The target was a VCBS repeat-containing protein from Nocardia, possibly a single domain of it: MVDPKELPAGPSAETVVAVGGWSARYARVLAIAGNGQHAFALVDTNGDGVEVDIDELFRDHDGRWLPGMSSGAGGSLVPAGHDAVCSVGYGEDWDGLRYAYGRGDRPGPGQVRVGGQRIAVTVEESGWWVWVRP

The starting binder was an antibody Fv: VH: QVQLQQSDAELVKPGASVKISCKASGYTFTDYSIHWAKQKPEQGLEWIGYIVPIYGNAKYNEKFKGKATLTADKSSSTAYMQLNSLTSEDSAVYFCKRSYTDHWGQGTTLTVSS VL: DIQMTQSPASLSVSVGETVTITCRASENIGKFLAWYQQKQGKSPQLLVYAASILMDGVPSRFSGSGSGTQYSLKINSLQSEDFGSYYCQHYYNKLITFGGGTRLEIK

Here is the predicted structure of the unmutated complex.
Amino acid sequence: MVDPKELPAGPSAETVVAVGGWSARYARVLAIAGNGQHAFALVDTNGDGVEVDIDELFRDHDGRWLPGMSSGAGGSLVPAGHDAVCSVGYGEDWDGLRYAYGRGDRPGPGQVRVGGQRIAVTVEESGWWVWVRP
Amino acid sequence: QVQLQQSDAELVKPGASVKISCKASGYTFTDYSIHWAKQKPEQGLEWIGYIVPIYGNAKYNEKFKGKATLTADKSSSTAYMQLNSLTSEDSAVYFCKRSYTDHWGQGTTLTVSS
Amino acid sequence: DIQMTQSPASLSVSVGETVTITCRASENIGKFLAWYQQKQGKSPQLLVYAASILMDGVPSRFSGSGSGTQYSLKINSLQSEDFGSYYCQHYYNKLITFGGGTRLEIK
Repeated sequence: MVDPKELPAGPSAETVVAVGGWSARYARVLAIAGNGQHAFALVDTNGDGVEVDIDELFRDHDGRWLPGMSSGAGGSLVPAGHDAVCSVGYGEDWDGLRYAYGRGDRPGPGQVRVGGQRIAVTVEESGWWVWVRP
Repeated sequence: QVQLQQSDAELVKPGASVKISCKASGYTFTDYSIHWAKQKPEQGLEWIGYIVPIYGNAKYNEKFKGKATLTADKSSSTAYMQLNSLTSEDSAVYFCKRSYTDHWGQGTTLTVSS
Repeated sequence: DIQMTQSPASLSVSVGETVTITCRASENIGKFLAWYQQKQGKSPQLLVYAASILMDGVPSRFSGSGSGTQYSLKINSLQSEDFGSYYCQHYYNKLITFGGGTRLEIK
């Protein structure tokens, strides 16, 4: 059993694809955020830039990532090109854990208002970000 | 060692109400939702809804709105499902289940008979 | 909501035969599909999650497959203890829906 302090806060992109049953060849993981026990990932499920899901994963007591809930993230993946950081969507899982996702014009730290709360996010190389309540 | 212990079988008359309990142990009760399902004899499973114990809110399958009320008592780590205006169509086994994992209660048989 | 169509509704087979149970989703649910076994008088027991991953302790004669909208549970070399009901269940989009079930009877 791995020491919990040594475990990553979230899964690898390879784990996200495997757990969600997406195509290893065509699916692209756009962004991931985890809080140690739960993670959310944006997945371009077939690599076409149109079919995007927000997938939840949870970590069992053995440290293994398992599938949680999933839903369509909606919208085109065409870059926004004008706003620094913006929210595209947010929600709660079955247990009330809040998450959010959106876009940014460049990789790196940013802030965005989601549901009346300002949150800090990291825009990934894809131009997308995901956030999960710590 | 997660366990969900449900209340005993009930035999009730039409028009009555019943409250079925699901007592959780072996984990932090407020960390997981409790889901409920109905199974009529020789029929499949129907999902009723779930209760989020930390906030006390519930979500229902539309079919069961008005029939079922889901609640939770954090101090006793117990989830409850109340069924109102009982008819013979409500005769079934009812299960509770913790979210995300394969932990079910043992089932509570409800028989509505005149 | 996403509808789950499971077939066959019942099946009578002999020990040693191979059985395939199918489940179709009305829309793409990825691999967010589980299979449950239920013995009479018992609660359901999870066999397979993520369409194809067996729970610990499930015999290797069970296998799940599929993605998108088409899913199958296969039981090779059926044993007498495999008698019971089988259900598919999706857990996509925060929702839970069960298939109609398959009652597996041993001839």

Binder residues are marked heavy or light, and unmarked residues belong to the target. Numbering runs sequentially along each chain. All structures and outcomes here were computed, and none was measured at the bench.

The site had two main parts. A target loop carrying W94 and D95 lay against heavy S33, H35, Y50, V52, S99 and Y100. The light chain also reached W94, and it covered the strand from L66 to G72, the nearby acids D53 and D55, and G20 to W22.

## Round 1: light A50I and I96K

Light A50 grazed V19 and P67, and light I96 rested on W94. With both replaced, the variant came out behind the starting design in the prediction. It could not be placed reliably on the target, so its contacts were unknown, but a charged lysine may be a poor substitute for isoleucine against tryptophan.

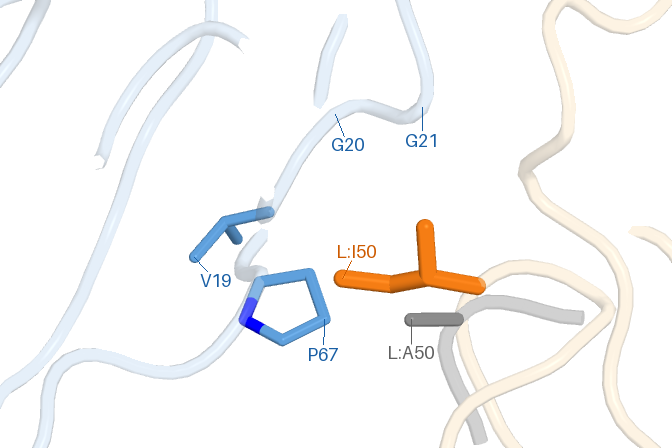
Light A50I is overlaid on the earlier pose near V19 and P67, with the old side chain gray, the new one orange and target residues blue. Here and below, any dashes link polar atoms that lie close in one sampled model; the description keeps to bonds found in a majority of the models.

## Round 2: heavy D31Q and Y32W

Both original residues made only glancing contact with D95. Predicted binding was reduced, and no dependable pose emerged. Removing an acid near D95 might have seemed helpful, and these marginal contacts do not explain the loss.

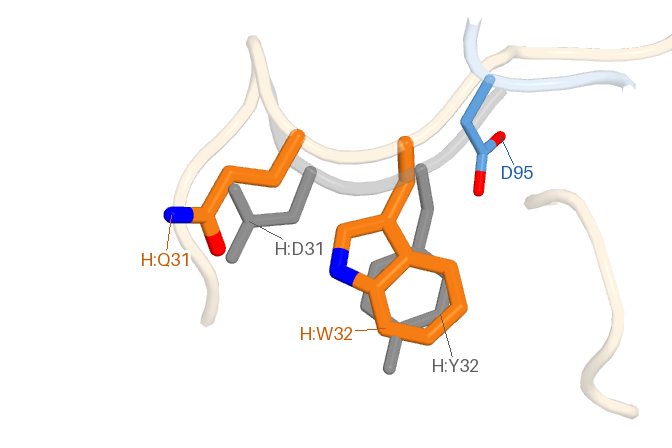
Heavy D31Q and Y32W are shown beside D95.

## Round 3: heavy Y32V and S99K

Heavy Y32 lay at the edge of D95, while heavy S99 hydrogen-bonded to it. The pair came out behind in the prediction, with an uncertain binding geometry. Lysine complements aspartate in charge, but it may have been too long for a space that suited serine.

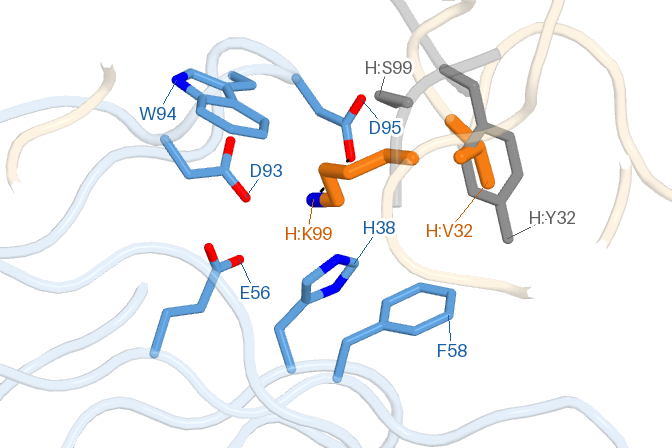
Heavy Y32V and S99K appear with D93, W94 and D95.

## Round 4: heavy S33T and light Y49R

Heavy S33 hydrogen-bonded to D95 and the backbone of W94. Light Y49, a framework residue, leaned on L66 and P67. These replacements reduced predicted binding and left the pose unresolved. Arginine plausibly covered that nonpolar patch less well than an aromatic ring, though either change could have been responsible.

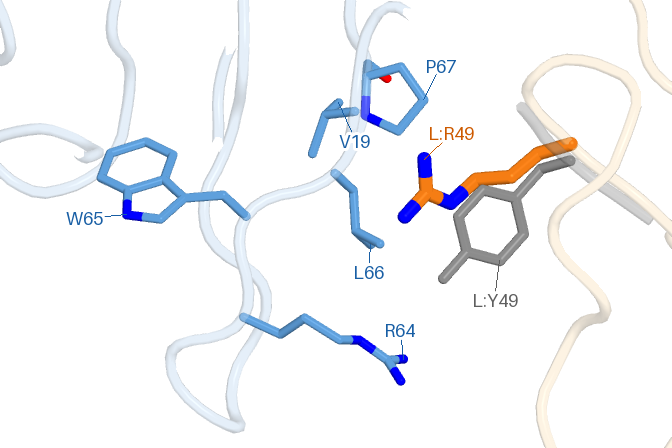
Light Y49R is superimposed on the earlier pose beside R64, L66 and P67.

## Round 5: heavy Y100V and light K31R

Heavy Y100 touched a broad surface including F58, W94 and D95, and hydrogen-bonded to E56 and D93. Light K31 lay against G20 and G21. The prediction put this variant behind, without a trustworthy placement. Valine has neither the reach nor the hydroxyl of tyrosine, which may account for the result.

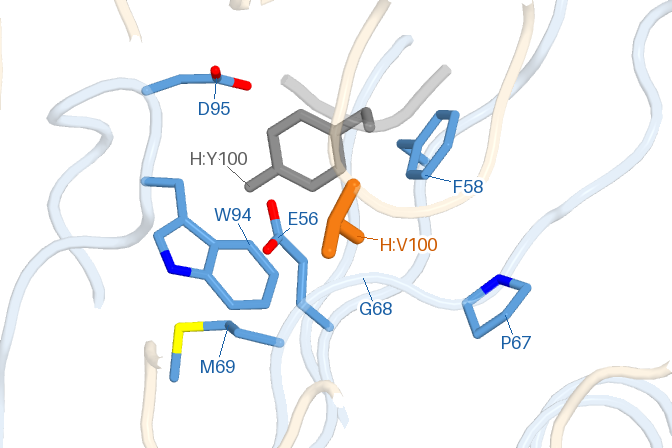
Heavy Y100V is shown among E56, F58, W94 and D95.

## Round 6: heavy Y50R, light F32I and light A50L

Heavy Y50 pressed on W94, light F32 met W22, D55 and S70, and light A50 skimmed V19 and P67. Predicted binding was reduced. No reliable complex was available to inspect, but giving up aromatic surface on both parts of the site was a possible cause.

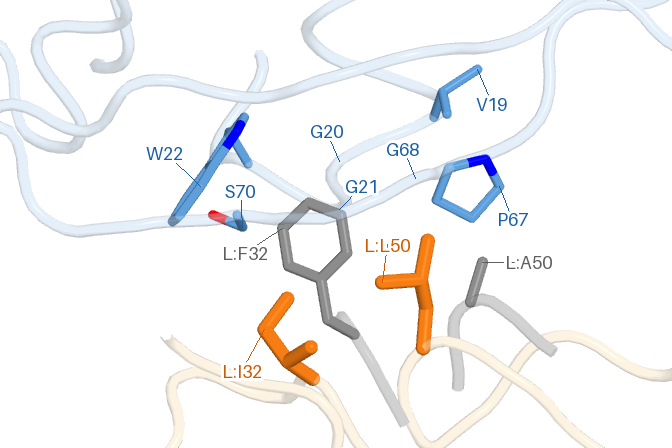
Light F32I and A50L appear near V19, W22, P67 and S70.

## Round 7: heavy Y50M and Y100L

Both tyrosines contacted W94, and heavy Y100 also bonded to E56 and D93. Their nonpolar replacements came out behind in the prediction, and the pose was uncertain. Hydrophobicity alone was apparently not enough at one or both positions.

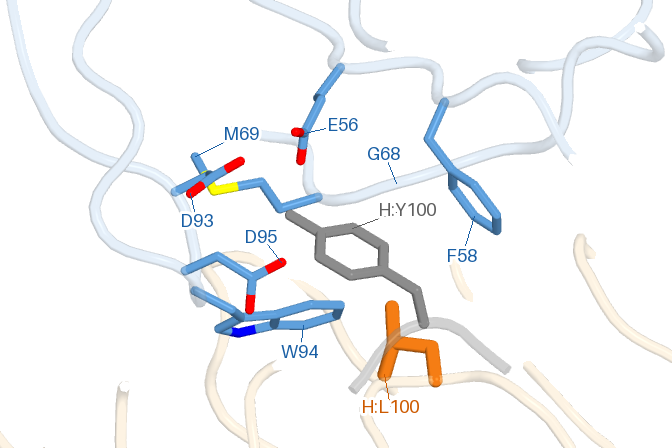
Heavy Y100L is laid onto the earlier pose near E56, F58, D93 and W94.

## Round 8: heavy Y50W, heavy Y100G and light K94M

The same tyrosines changed along with light K94, which touched M69 and hydrogen-bonded to W94 and the E92 backbone. Predicted binding was reduced, with no settled placement. Glycine removed a well-connected side chain entirely, a likely cost, although the other replacements may have contributed.

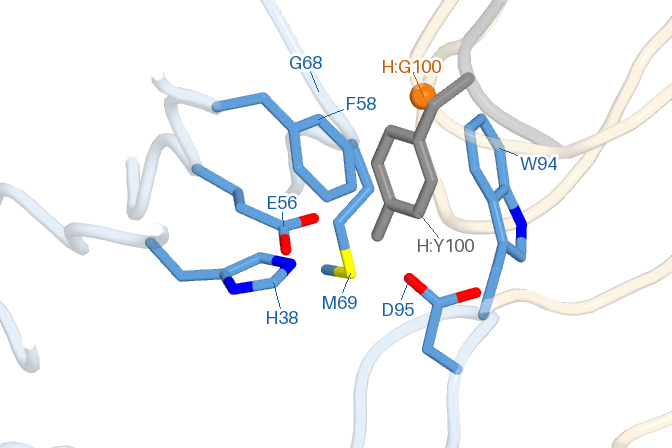
Heavy Y100G is shown with E56, F58, W94 and D95.

## Round 9: heavy Y55N, heavy T101P and light K31R

Heavy Y55 touched G96 and hydrogen-bonded to R133, heavy T101 rested on F58, and light K31 met G20 and G21. This variant came out far ahead in the prediction and became the best design so far.

Heavy N55 now hydrogen-bonded to E92, as did the unchanged heavy N57. Light R31 stayed against the glycines and gained a backbone-to-backbone bond with G20. Light Y49 bonded to the P67 backbone, and light A50 settled against that proline. Heavy P101 made no lasting contact, and heavy Y100 lost its hold on H38 and E56.

Asparagine amides suit a carboxylate such as E92, and proline may have stiffened its loop, but no replacement could be credited alone. Light K31R had also appeared in round 5, a reminder that a combination's result says little about each member.

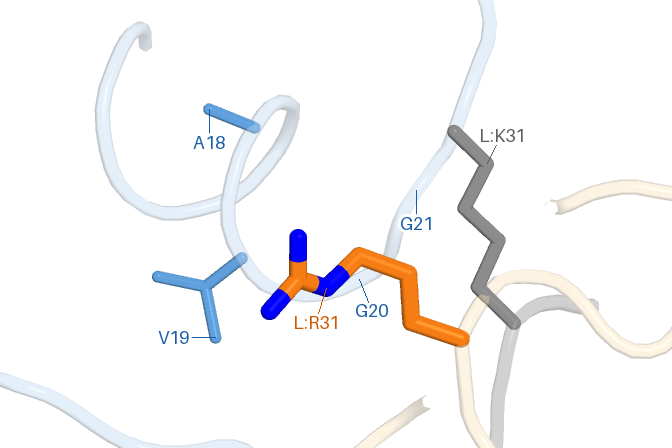
Light K31R is shown beside A18, V19, G20 and G21.

## Round 10: light Y49D and Y91L

In the best design so far, light Y49 lay on F58 and bonded to the P67 backbone, while light Y91 only brushed P67, G68 and W94. Predicted binding was sharply reduced, and the variant had no credible pose. A short, charged aspartate was probably ill suited to covering F58.

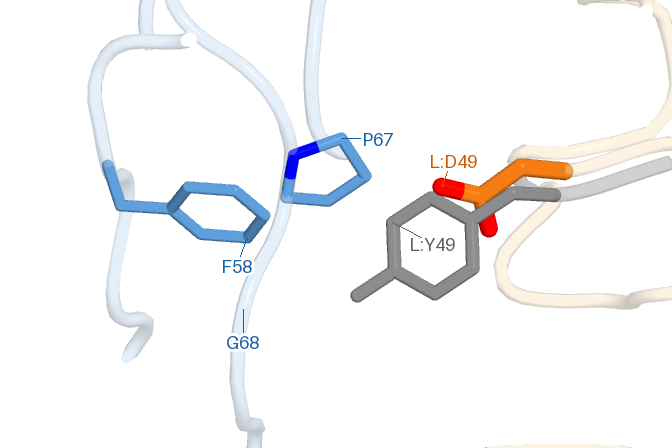
Light Y49D is overlaid on the earlier pose with F58, P67 and G68.

## Round 11: light F32R and L95T

Light F32 sat against G20, W22, P67 and S70, and light L95 scarcely reached W94. Predicted binding was improved, and both replacements were carried forward.

Light R32 formed a salt bridge with D55 and hydrogen-bonded to the backbones of E56, G68 and M69, while still lying against P67 and S70. Light T95 remained peripheral. Among nearby shifts, light R31 traded its bond with G20 for one to the V19 backbone, light Y91 closed onto W94, and light Y92 left W22. Arginine seemed the likelier contributor, since its guanidinium can engage an acid and backbone carbonyls together, but it was not introduced alone.

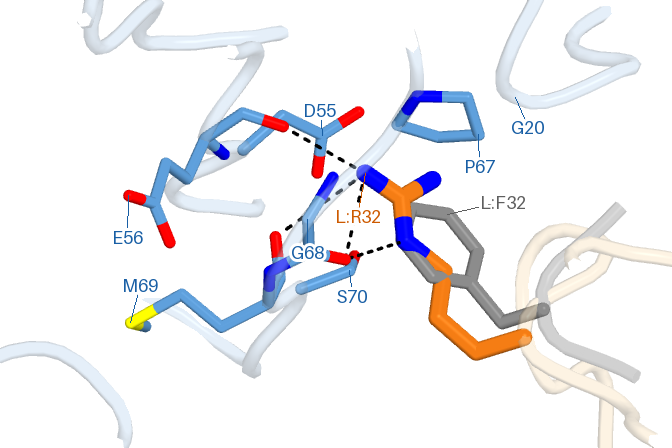
Light F32R appears among D55, E56, G68, M69 and S70.

## Round 12: heavy S33T and light R32V

Heavy S33 held W94 and D95 through hydrogen bonds, and light R32 engaged D55 and the surrounding backbone. The variant fell far behind in the prediction and could not be positioned with confidence. Valine cannot reproduce arginine's polar network, which probably mattered, though heavy S33T may have shared the blame.

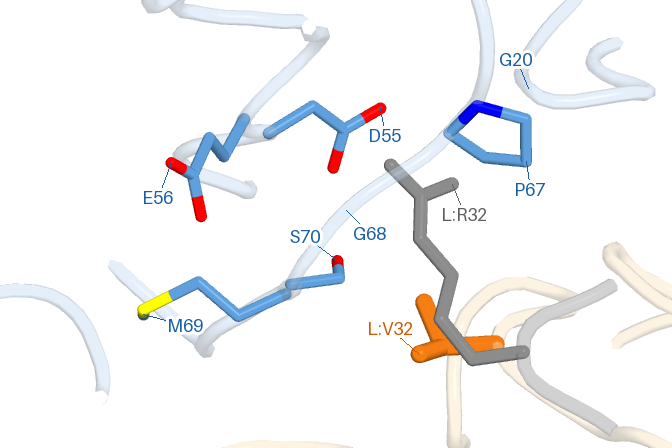
Light R32V is shown with D55, E56, G68 and M69.

## Round 13: light L33F and Y91F

Light L33 had no consistent target contact, and light Y91 rested on W94. The pair came out ahead in the prediction and joined the best design so far.

Light F33 likewise stayed off the target, and light F91 only grazed P67, G68 and W94. Light Y49 gained contact with L66. These contacts hardly explain the gain, which may have come from repacking within the antibody.

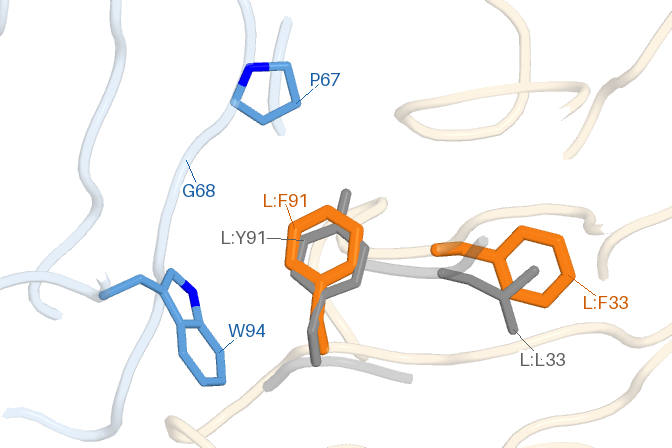
Light L33F and Y91F are shown with P67, G68 and W94.

## Round 14: heavy S33T and Y100M

Heavy S33 still bonded to W94 and D95, while heavy Y100 by now lay on F58 and L66. Replacing them greatly reduced predicted binding.

Heavy T33 kept the serine's hydrogen bonds, but heavy M100 found no stable contact. Heavy V52 also lost D95, and heavy N57 lost E92. Removing the ring was the more visible problem, although threonine's extra methyl could have disturbed its neighbors.

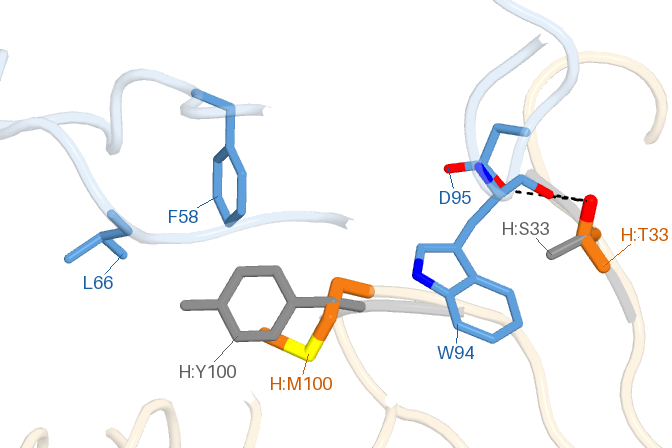
Heavy S33T and Y100M appear with F58, L66, W94 and D95.

## Round 15: light F91V and N93L

Light F91 lightly touched P67, G68 and W94. Light N93 lay along S71, paired its backbone with that of S70, and bonded to the G72 backbone. The prediction placed this variant far behind, with its pose in doubt. Leucine offers no side-chain hydrogen bonds, and valine may have left a gap where the ring had been.

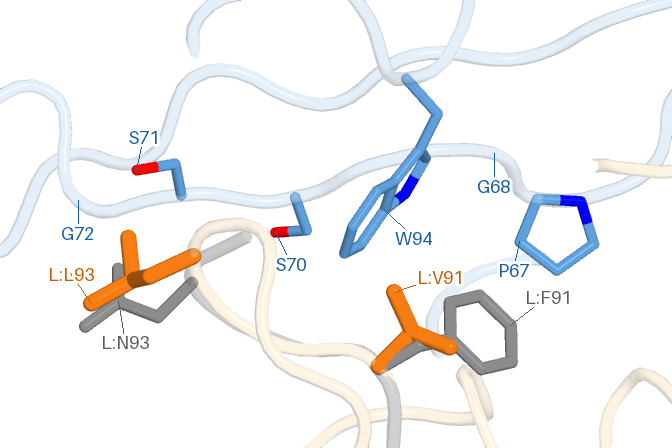
Light F91V and N93L are superimposed on the earlier pose near S70, S71, G72 and W94.

## Round 16: heavy N55R and light Y49K

Heavy N55 bonded to E92, while light Y49 covered F58 and L66 and bonded to the P67 backbone. Predicted binding was much reduced, and no convincing placement was found. Despite the site's many acids, added positive charge apparently could not make up for the lost amide or ring.

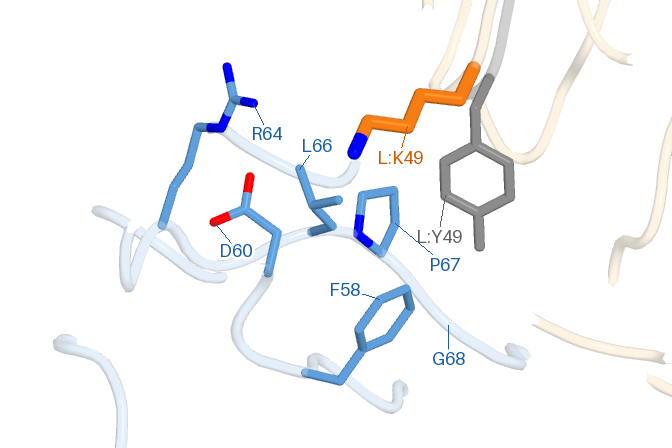
Light Y49K is laid onto the earlier pose beside F58, R64, L66 and P67.

## The resulting design

The overall best was the design from round 13, far ahead of the start in the prediction. It carried heavy Y55N and T101P with light K31R, F32R, L33F, Y91F and L95T.

Its sequence was: VH: QVQLQQSDAELVKPGASVKISCKASGYTFTDYSIHWAKQKPEQGLEWIGYIVPINGNAKYNEKFKGKATLTADKSSSTAYMQLNSLTSEDSAVYFCKRSYPDHWGQGTTLTVSS VL: DIQMTQSPASLSVSVGETVTITCRASENIGRRFAWYQQKQGKSPQLLVYAASILMDGVPSRFSGSGSGTQYSLKINSLQSEDFGSYYCQHFYNKTITFGGGTRLEIK

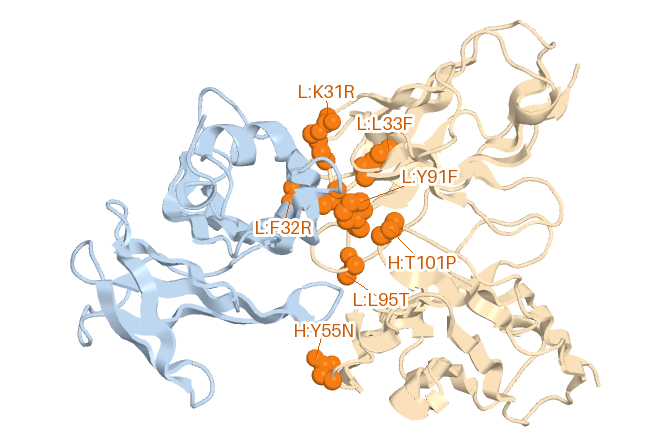
The whole final complex shows the target in pale blue, the binder in pale orange and the replaced side chains as orange spheres.

Around the target's E92 to D95 stretch, the predictions favored small polar side chains: heavy S33 and S99 for D95, and heavy N55 and N57 for E92. Heavy H35, heavy Y50, light K94 and light I96 supplied the surface around W94.

On the nonpolar patch of F58, L66 and P67, they favored tyrosine at heavy 100 and light 49. Nearby, they favored light R32 reaching D55 and the exposed backbone, with light R31 at V19 to G21, light Y92 at D53, and light N93 along S70 to G72.

The predictions went against every variant that replaced heavy Y100, heavy Y50, heavy S33 or light Y49, though always alongside other changes. They argued for keeping those residues and against adding positive charge merely because the site is acidic.